# Nanobody mutations against a MerR-type helix-turn-helix protein

The nanobody covered a mostly helical surface of an HTH MerR-type domain-containing protein from Bacilli, where charged side chains bordered hydrophobic patches. All structures and binding effects described here were computed, and none was measured in a laboratory.

Target: MNIKKVSELSGVSADTIRYYEKIGLIPPVKRNKNGVREFDDDDLKWITFTRQMRNAGLSIDGLSHYLALFEEGRGTVPERKQLLAEQIAVLREKISDMTEAVERLEYKLEHYDEHVLPAEERLRQRKANLVNQTL

Starting nanobody: QVQLVESGGGLVRPGGSLRLSCAASGSISSEDIMGWYRQAPGKQRELVARITGAGVTDYADSVKGRFTISRDNAKNAVYLQMNSLKPEDTAVYYCNAMVQRPFYEDYWGQGTQVTVSS

The two are predicted to dock like this:
């Protein structure tokens, strides 16, 4: 398949696919007799994997390291697993932080009239007093 | 785990039509690619058609204009409408799902026989 089709199937722009090949985030893509890139299902799988890992927060350098380990062979499976485990831990910490933020917002919403509204009125009064002092 | 169950195969005369159905169980998302491959005796399995959750399609040249793939994301189902069938379309048709966990994995149905014969 050509680059337009693989871009449509993977959801990755053609420019990004070319960039990924250039910097080694995907393996080199075969060229047909006319010198045009000819993508196969393995290329589609690599492009989609790279997109997912980038969306999960792996840096360009982290993914390049993962691919270098992969190319060394089966003996690097433990190191490849460790790279994924480290990123999972990062994401789980972010999920925990977001969960706490949701809980704080839910509490403020539930108790808006009791706690949030009076605090807002005190801030309005404080701003009004500061403006009068500077006049 | 994804399980795929095909139906709708059978015997048909040249020029006839069949509609294949595939139901998926398990975790399929709109980012996964579903499709149909076929294998005739003594030949390698080949792509027939595939479709993304967003409706992007890809067809083998040999079936363009005759076959139509469609997908129902709510039912996790994919369909292949096969029109103007030819003897060379005779094969076992396999449903496929390309699922991204954590690496790309292919899941396959058991296959349904399509026979086009006078």
């Amino acid at each position: 398949m050509n680059i337009k089709k693989v871009s449509e199937l993977s959801g990755v722009s053609a420019d990004t696919i070319r960039y990924y090949e250039k910097i080694g985030l995907i393996p080199p893509v075969k060229r047909n007799k006319n010198g045009v890139r000819e993508f196969d299902d393995d290329d589609l799988k690599w492009i989609t994997f790279t997109r997912q890992m980038r969306n999960a927060g792996l840096s360009i350098d982290g993914l390049s390291h993962y691919l270098a380990l992969f190319e060394e062979g089966r003996g690097t499976v433990p190191e490849r697993k460790q790279l994924l485990a480290e990123q999972i831990a990062v994401l789980r910490e972010k999920i925990s932080d977001m969960t706490e933020a949701v809980e704080r917002l839910e509490y403020k919403l539930e108790h808006y009239d009791e706690h949030v509204l009076p605090a807002e009125e005190r801030l309005r009064q404080r701003k009004a007093n500061l403006v009068n002092q500077t006049l | 785990q994804v399980q795929l169950v095909e139906s709708g195969g059978g015997l048909v005369r040249p020029g006839g039509s069949l509609r294949l159905s595939c139901a998926a169980s398990g975790s399929i998302s709109s980012e996964d690619i579903m499709g149909w491959y076929r294998q005739a005796p003594g030949k390698q399995r080949e792509l027939v058609a595939r479709i993304t959750g967003a409706g992007v399609t890809d067809y083998a040249d040999s079936v363009k204009g005759r076959f139509t793939i469609s997908r129902d994301n709510a039912k996790n189902a994919v369909y292949l409408q096969m029109n103007s069938l030819k003897p060379e379309d005779t094969a076992v048709y396999y449903c496929n799902a390309m699922v991204q966990r954590p690496f790309y994995e292919d899941y396959w149905g058991q296959g349904t026989q399509v026979t086009v014969s006078s």

Numbering runs sequentially along each chain, without an antibody scheme. At the start, the binder's E31, R50 and D106 formed salt bridges with the target's R51, D41 and K45, respectively. CDR2 lay over target K5, E8 and L9, and CDR3 over K45, T48, F49 and Q52. Each mutant was made from, and compared with, the incumbent, the best design up to that point. All mutations were in the binder.

## T52→I + V56→I

T52→I + V56→I was expected to reduce affinity greatly. In CDR2, T52 had rested against target L9, and V56 against E8 and L9. Isoleucine is bulkier than either and may have crowded this patch, but the mutant could not be placed reliably. The starting design remained the incumbent.

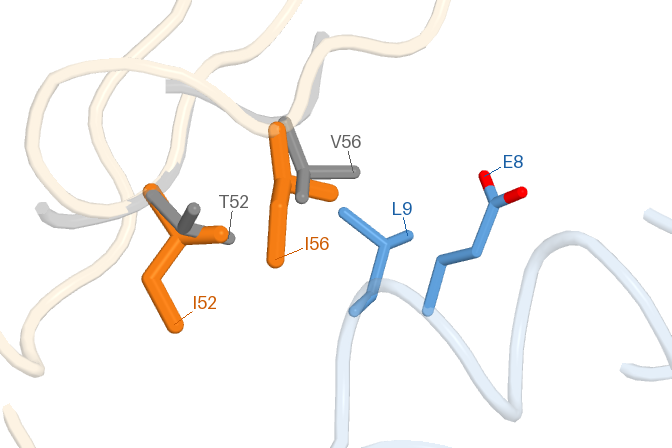
T52→I and V56→I beside target E8 and L9, with old side chains gray, new ones orange and target residues blue. Dashes in these pictures mark polar contacts in a single prediction; the description keeps to bonds found in a majority of the models.

## R50→G + Y104→F

A large reduction in affinity was also expected from R50→G + Y104→F. Glycine in CDR2 could not replace the salt bridge to target D41, while phenylalanine kept the CDR3 ring that had touched K45 and T48. The lost charge seemed the likelier cause, though no dependable model showed it. Neither mutation was kept.

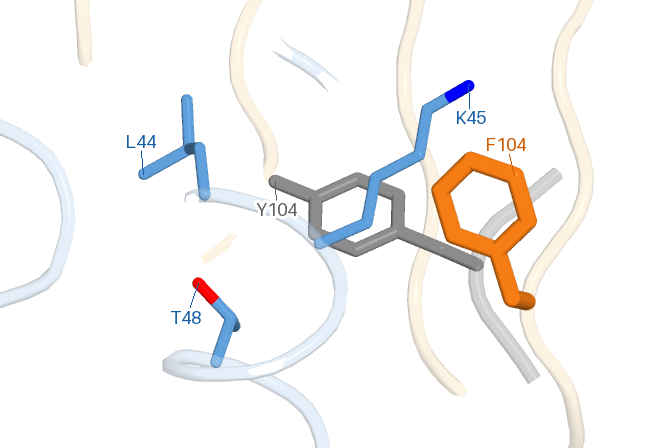
Y104→F, overlaid on the earlier pose, near target L44, K45 and T48.

## Q100→M + E105→D

Q100→M + E105→D, both in CDR3, was expected to enhance affinity greatly. Glutamine had touched target T48 and Q52; methionine lay against L44 and T48, plausibly a better match for their nonpolar groups. Residue 105 had no stable contact before or after, although an indirect contribution remained possible.

Binder I33 also gained target L9, and P102 gained W46 and F49. Binder Y37 lost its hydrogen bond to D41, F103 left F49, and Y104 stopped packing against K45, though its backbone hydrogen-bonded there. This mutant became the incumbent.

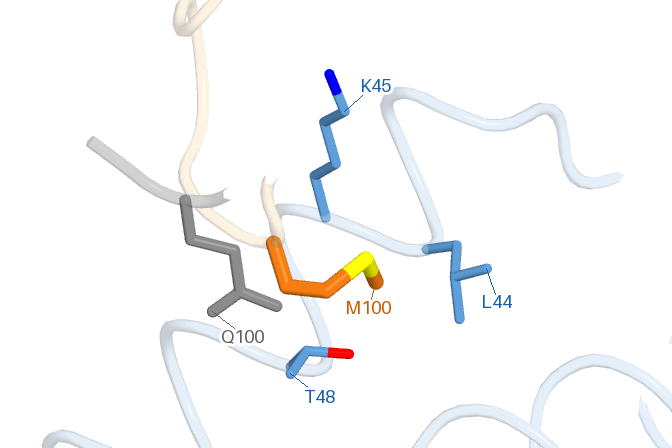
Q100→M near target L44, K45 and T48, with the old binder overlaid on the new pose.

## P102→G + D106→N

The CDR3 pair P102→G + D106→N was expected to reduce affinity. Proline had contacted target W46 and F49, whereas glycine only grazed F49. Neutral asparagine lost the salt bridge to K45. New hydrogen bonds from binder E31 and the M100 backbone to target Q52 apparently did not compensate, and the incumbent stayed.

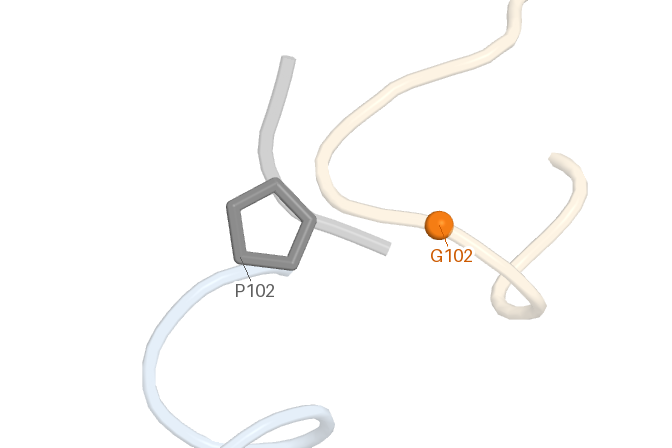
P102→G, with the old binder overlaid on the new pose and no target residue close enough to draw.

## M100→L + D106→E

With M100→L + D106→E, affinity was expected to fall sharply. Branched leucine might have fitted target L44 and T48 less well than methionine, and the longer glutamate might have misplaced the charge facing K45. The binding position was too uncertain to check either idea, and both mutations were dropped.

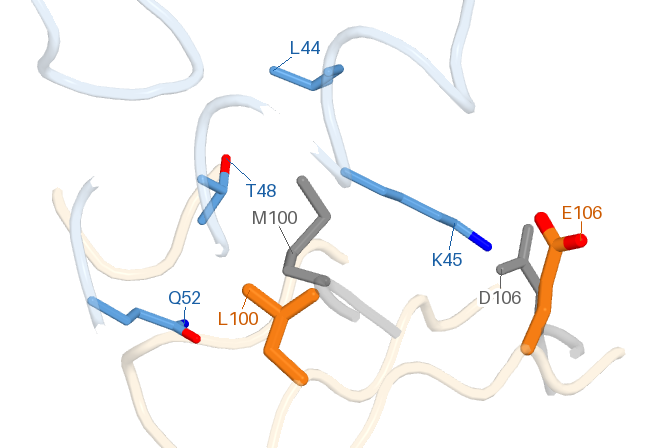
M100→L and D106→E, overlaid on the earlier pose, near target L44, K45, T48 and Q52.

## E31→W + V99→E

E31→W + V99→E was expected to reduce affinity. Tryptophan in CDR1 gave up the salt bridge to target R51 and found no lasting contact. In CDR3, glutamate merely brushed K45, as valine had, so the added acid apparently offered no replacement. The incumbent was unchanged.

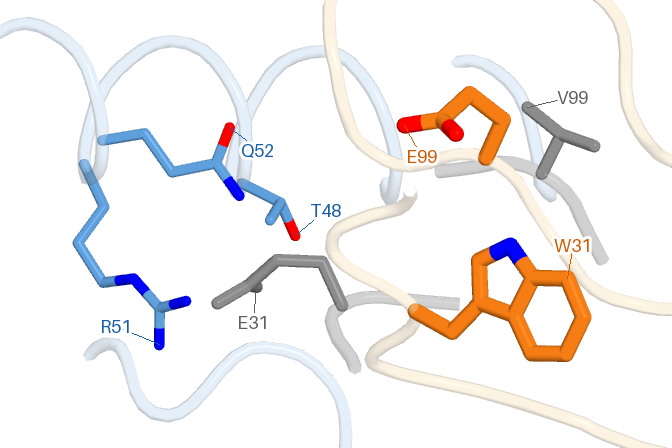
E31→W and V99→E with target T48, R51 and Q52.

## T52→E + Y104→W

The expected effect of T52→E + Y104→W was a large reduction in affinity. It put a charge where threonine had touched the hydrophobic target L9, and a larger ring on the residue whose backbone bonded to K45. Either could have been disruptive, but no reliable complex emerged. The mutant was discarded.

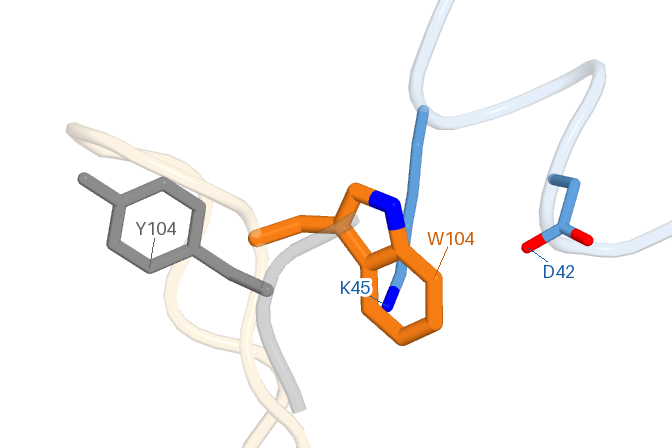
Y104→W, overlaid on the earlier pose, near target D42 and K45.

## P102→G + Y104→G

P102→G + Y104→G was expected to enhance affinity. G102 gave up proline's contacts with target W46 and F49, while G104 kept the backbone hydrogen bond to K45, which needed no side chain. Binder F103 left target F70 and now lay against K45, W46 and F49. Binder E31 and the M100 backbone bonded to Q52, although M100 left L44.

The glycines may have freed CDR3 to seat its phenylalanine better. Since P102→G had also accompanied D106→N, the outcome evidently depended on its partner mutation. This mutant became the incumbent.

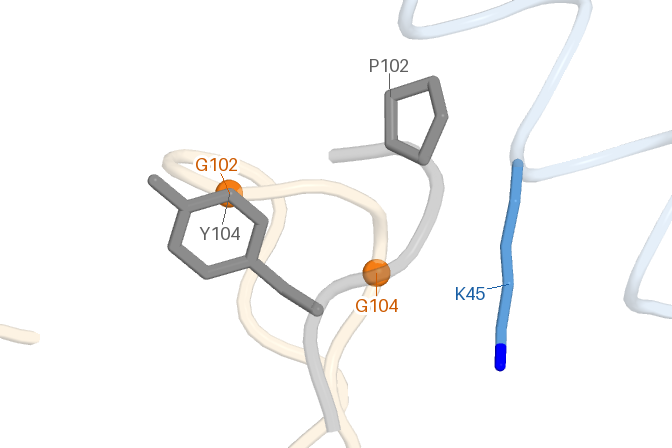
P102→G and Y104→G near target K45, with the old binder overlaid on the new pose.

## R50→Y + M100→E

Affinity was expected to drop steeply with R50→Y + M100→E. Tyrosine removed the positive charge facing target D41, and glutamate put a charge where methionine had covered T48. No trustworthy model resulted, as with R50→G, consistent with a need for that salt bridge. The incumbent stayed.

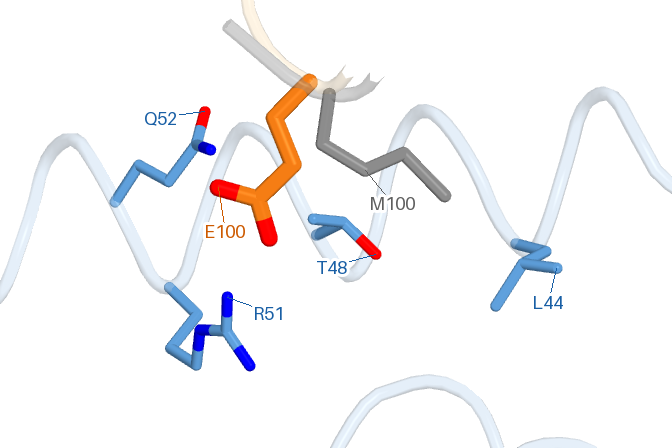
M100→E, overlaid on the earlier pose, near target L44, T48, R51 and Q52.

## E31→L + V56→R

E31→L + V56→R was expected to reduce affinity greatly. Leucine lost both the salt bridge to target R51 and the hydrogen bond to Q52. Arginine might have paired with E8, but only skimmed E8 and L9, where compact valine had packed. Binder F103 also left K45 and W46. Neither mutation was retained.

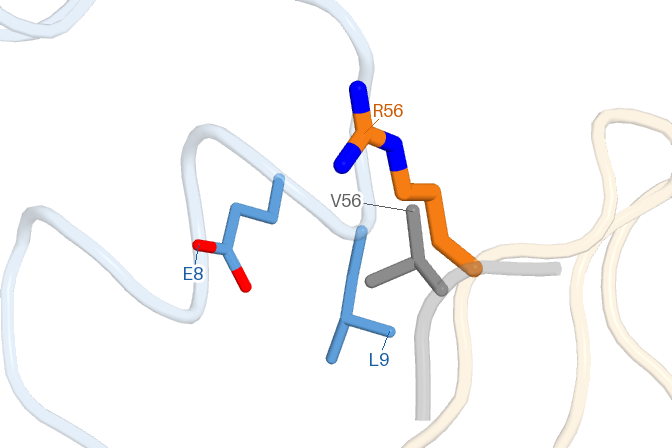
V56→R beside target E8 and L9.

## I33→G + G104→E

For I33→G + G104→E, the expectation was a large loss of affinity. Glycine in CDR1 lost isoleucine's hydrophobic contact with target L9. E104 kept the backbone hydrogen bond to K45 without adding a salt bridge, and binder F103 slipped off that lysine. The incumbent held.

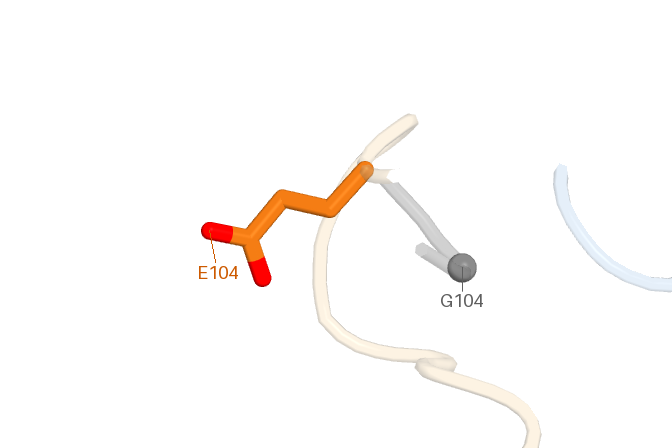
G104→E, with the old binder overlaid on the new pose and no target residue close enough to draw.

## M100→Q + G102→P

M100→Q + G102→P, which restored the starting residues at these positions, was expected to reduce affinity. Glutamine touched and hydrogen-bonded to target T48, but the bonds from its backbone and binder E31 to Q52 disappeared. Proline regained W46 and F49 while binder F103 left K45 and W46, suggesting that the neighbors competed for this patch. The mutant was set aside.

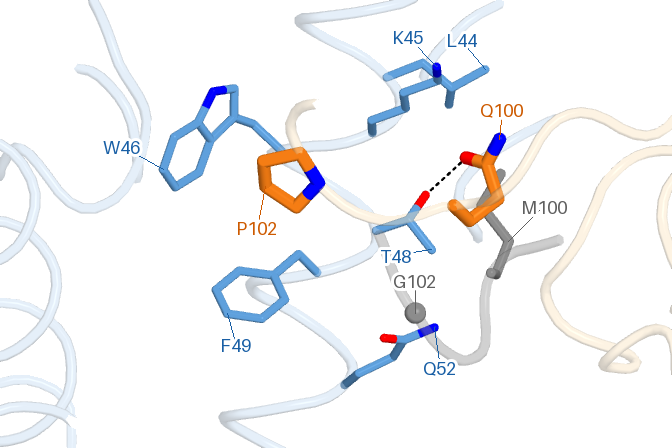
M100→Q and G102→P with target L44, K45, W46, T48, F49 and Q52.

## I33→L + G104→E

I33→L + G104→E was expected to reduce affinity. Leucine made only glancing contact with target L9 and L44, and E104 again kept the backbone bond to K45. The decline was smaller than with I33→G + G104→E, suggesting that hydrophobic bulk at position 33 helped. The incumbent remained.

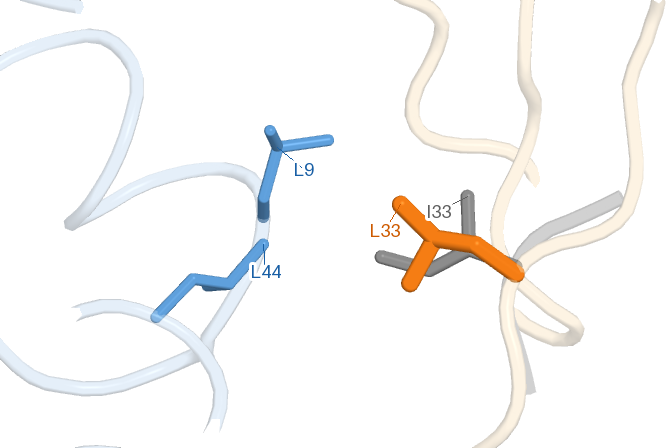
I33→L beside target L9 and L44.

## M100→Q + F103→R

A large reduction in affinity was expected for M100→Q + F103→R. Glutamine still touched target T48 but lost the backbone bond to Q52. Arginine kept none of phenylalanine's contacts with K45, W46 and F49, probably because its charge suited neither the lysine nor the aromatic patch. Binder G104 also lost its bond to K45. Both mutations were dropped.

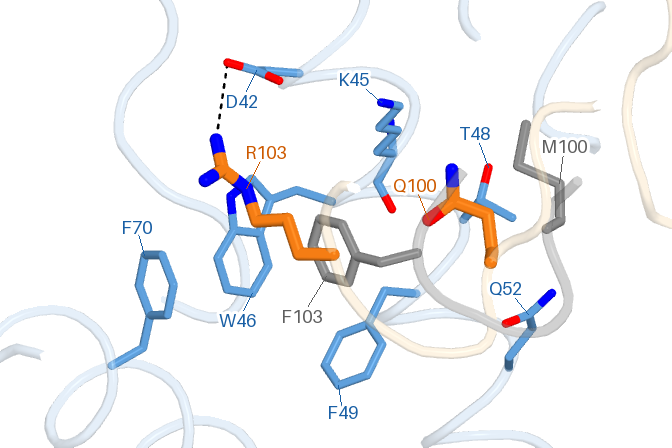
M100→Q and F103→R with target D42, K45, W46, T48, F49, Q52 and F70.

## M100→L + G104→L

M100→L + G104→L was expected to reduce affinity greatly. L100 preserved methionine's contacts with target T48 and Q52. L104 leaned against K45 but lost the backbone hydrogen bond, while binder F103 left K45 and I33 left L9. Bulk at 104 may have shifted the loop, though its effect was not isolated. The incumbent stayed.

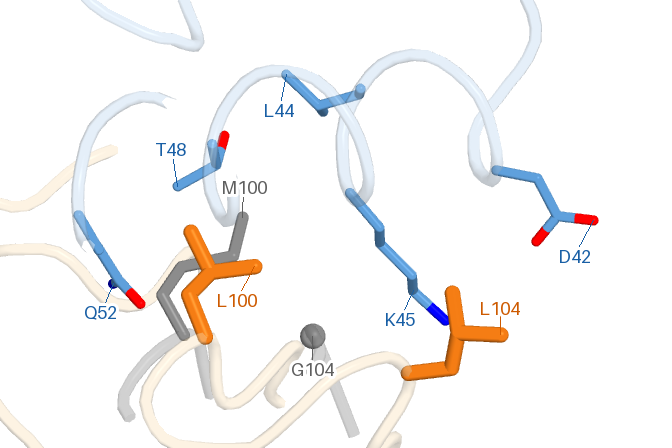
M100→L and G104→L with target D42, L44, K45, T48 and Q52.

## The resulting design

The best design carried Q100→M + P102→G + Y104→G + E105→D, all in CDR3. Its interface was modelled with confidence, and it was expected to have much higher affinity than the starting nanobody.

Final nanobody: QVQLVESGGGLVRPGGSLRLSCAASGSISSEDIMGWYRQAPGKQRELVARITGAGVTDYADSVKGRFTISRDNAKNAVYLQMNSLKPEDTAVYYCNAMVMRGFGDDYWGQGTQVTVSS

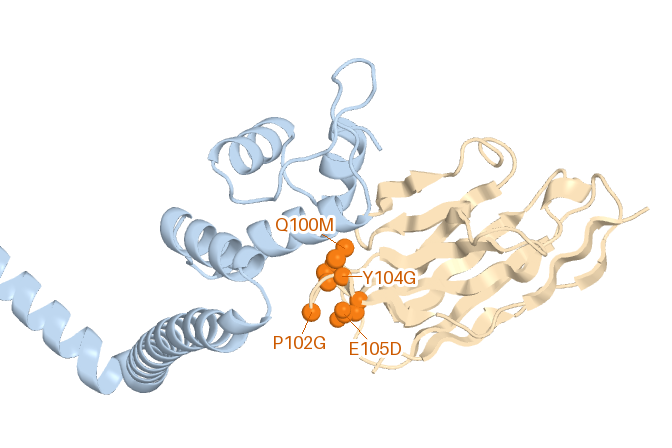
The whole final complex, with the target pale blue, the binder pale orange and side chains that differ from the start as orange spheres.

## What the predictions favored

Because mutations came in pairs, most preferences were inferred. The predictions favored complementary charges: binder E31 facing target R51, R50 facing D41, and D106 facing K45. Around target L9, they favored hydrophobic I33 and compact T52 and V56, with T57 and D58 holding the nearby K5.

In CDR3, they favored flexible, nonpolar M100 over target T48 and aromatic F103 against K45, W46 and F49. Glycines flanking F103 appeared to help, with the backbones of M100 and G104 bonding to Q52 and K45. The changes to avoid were removing the salt bridges, enlarging or charging residues 52 and 56, putting a charge at 100 or 103, and refilling position 104 with a large side chain.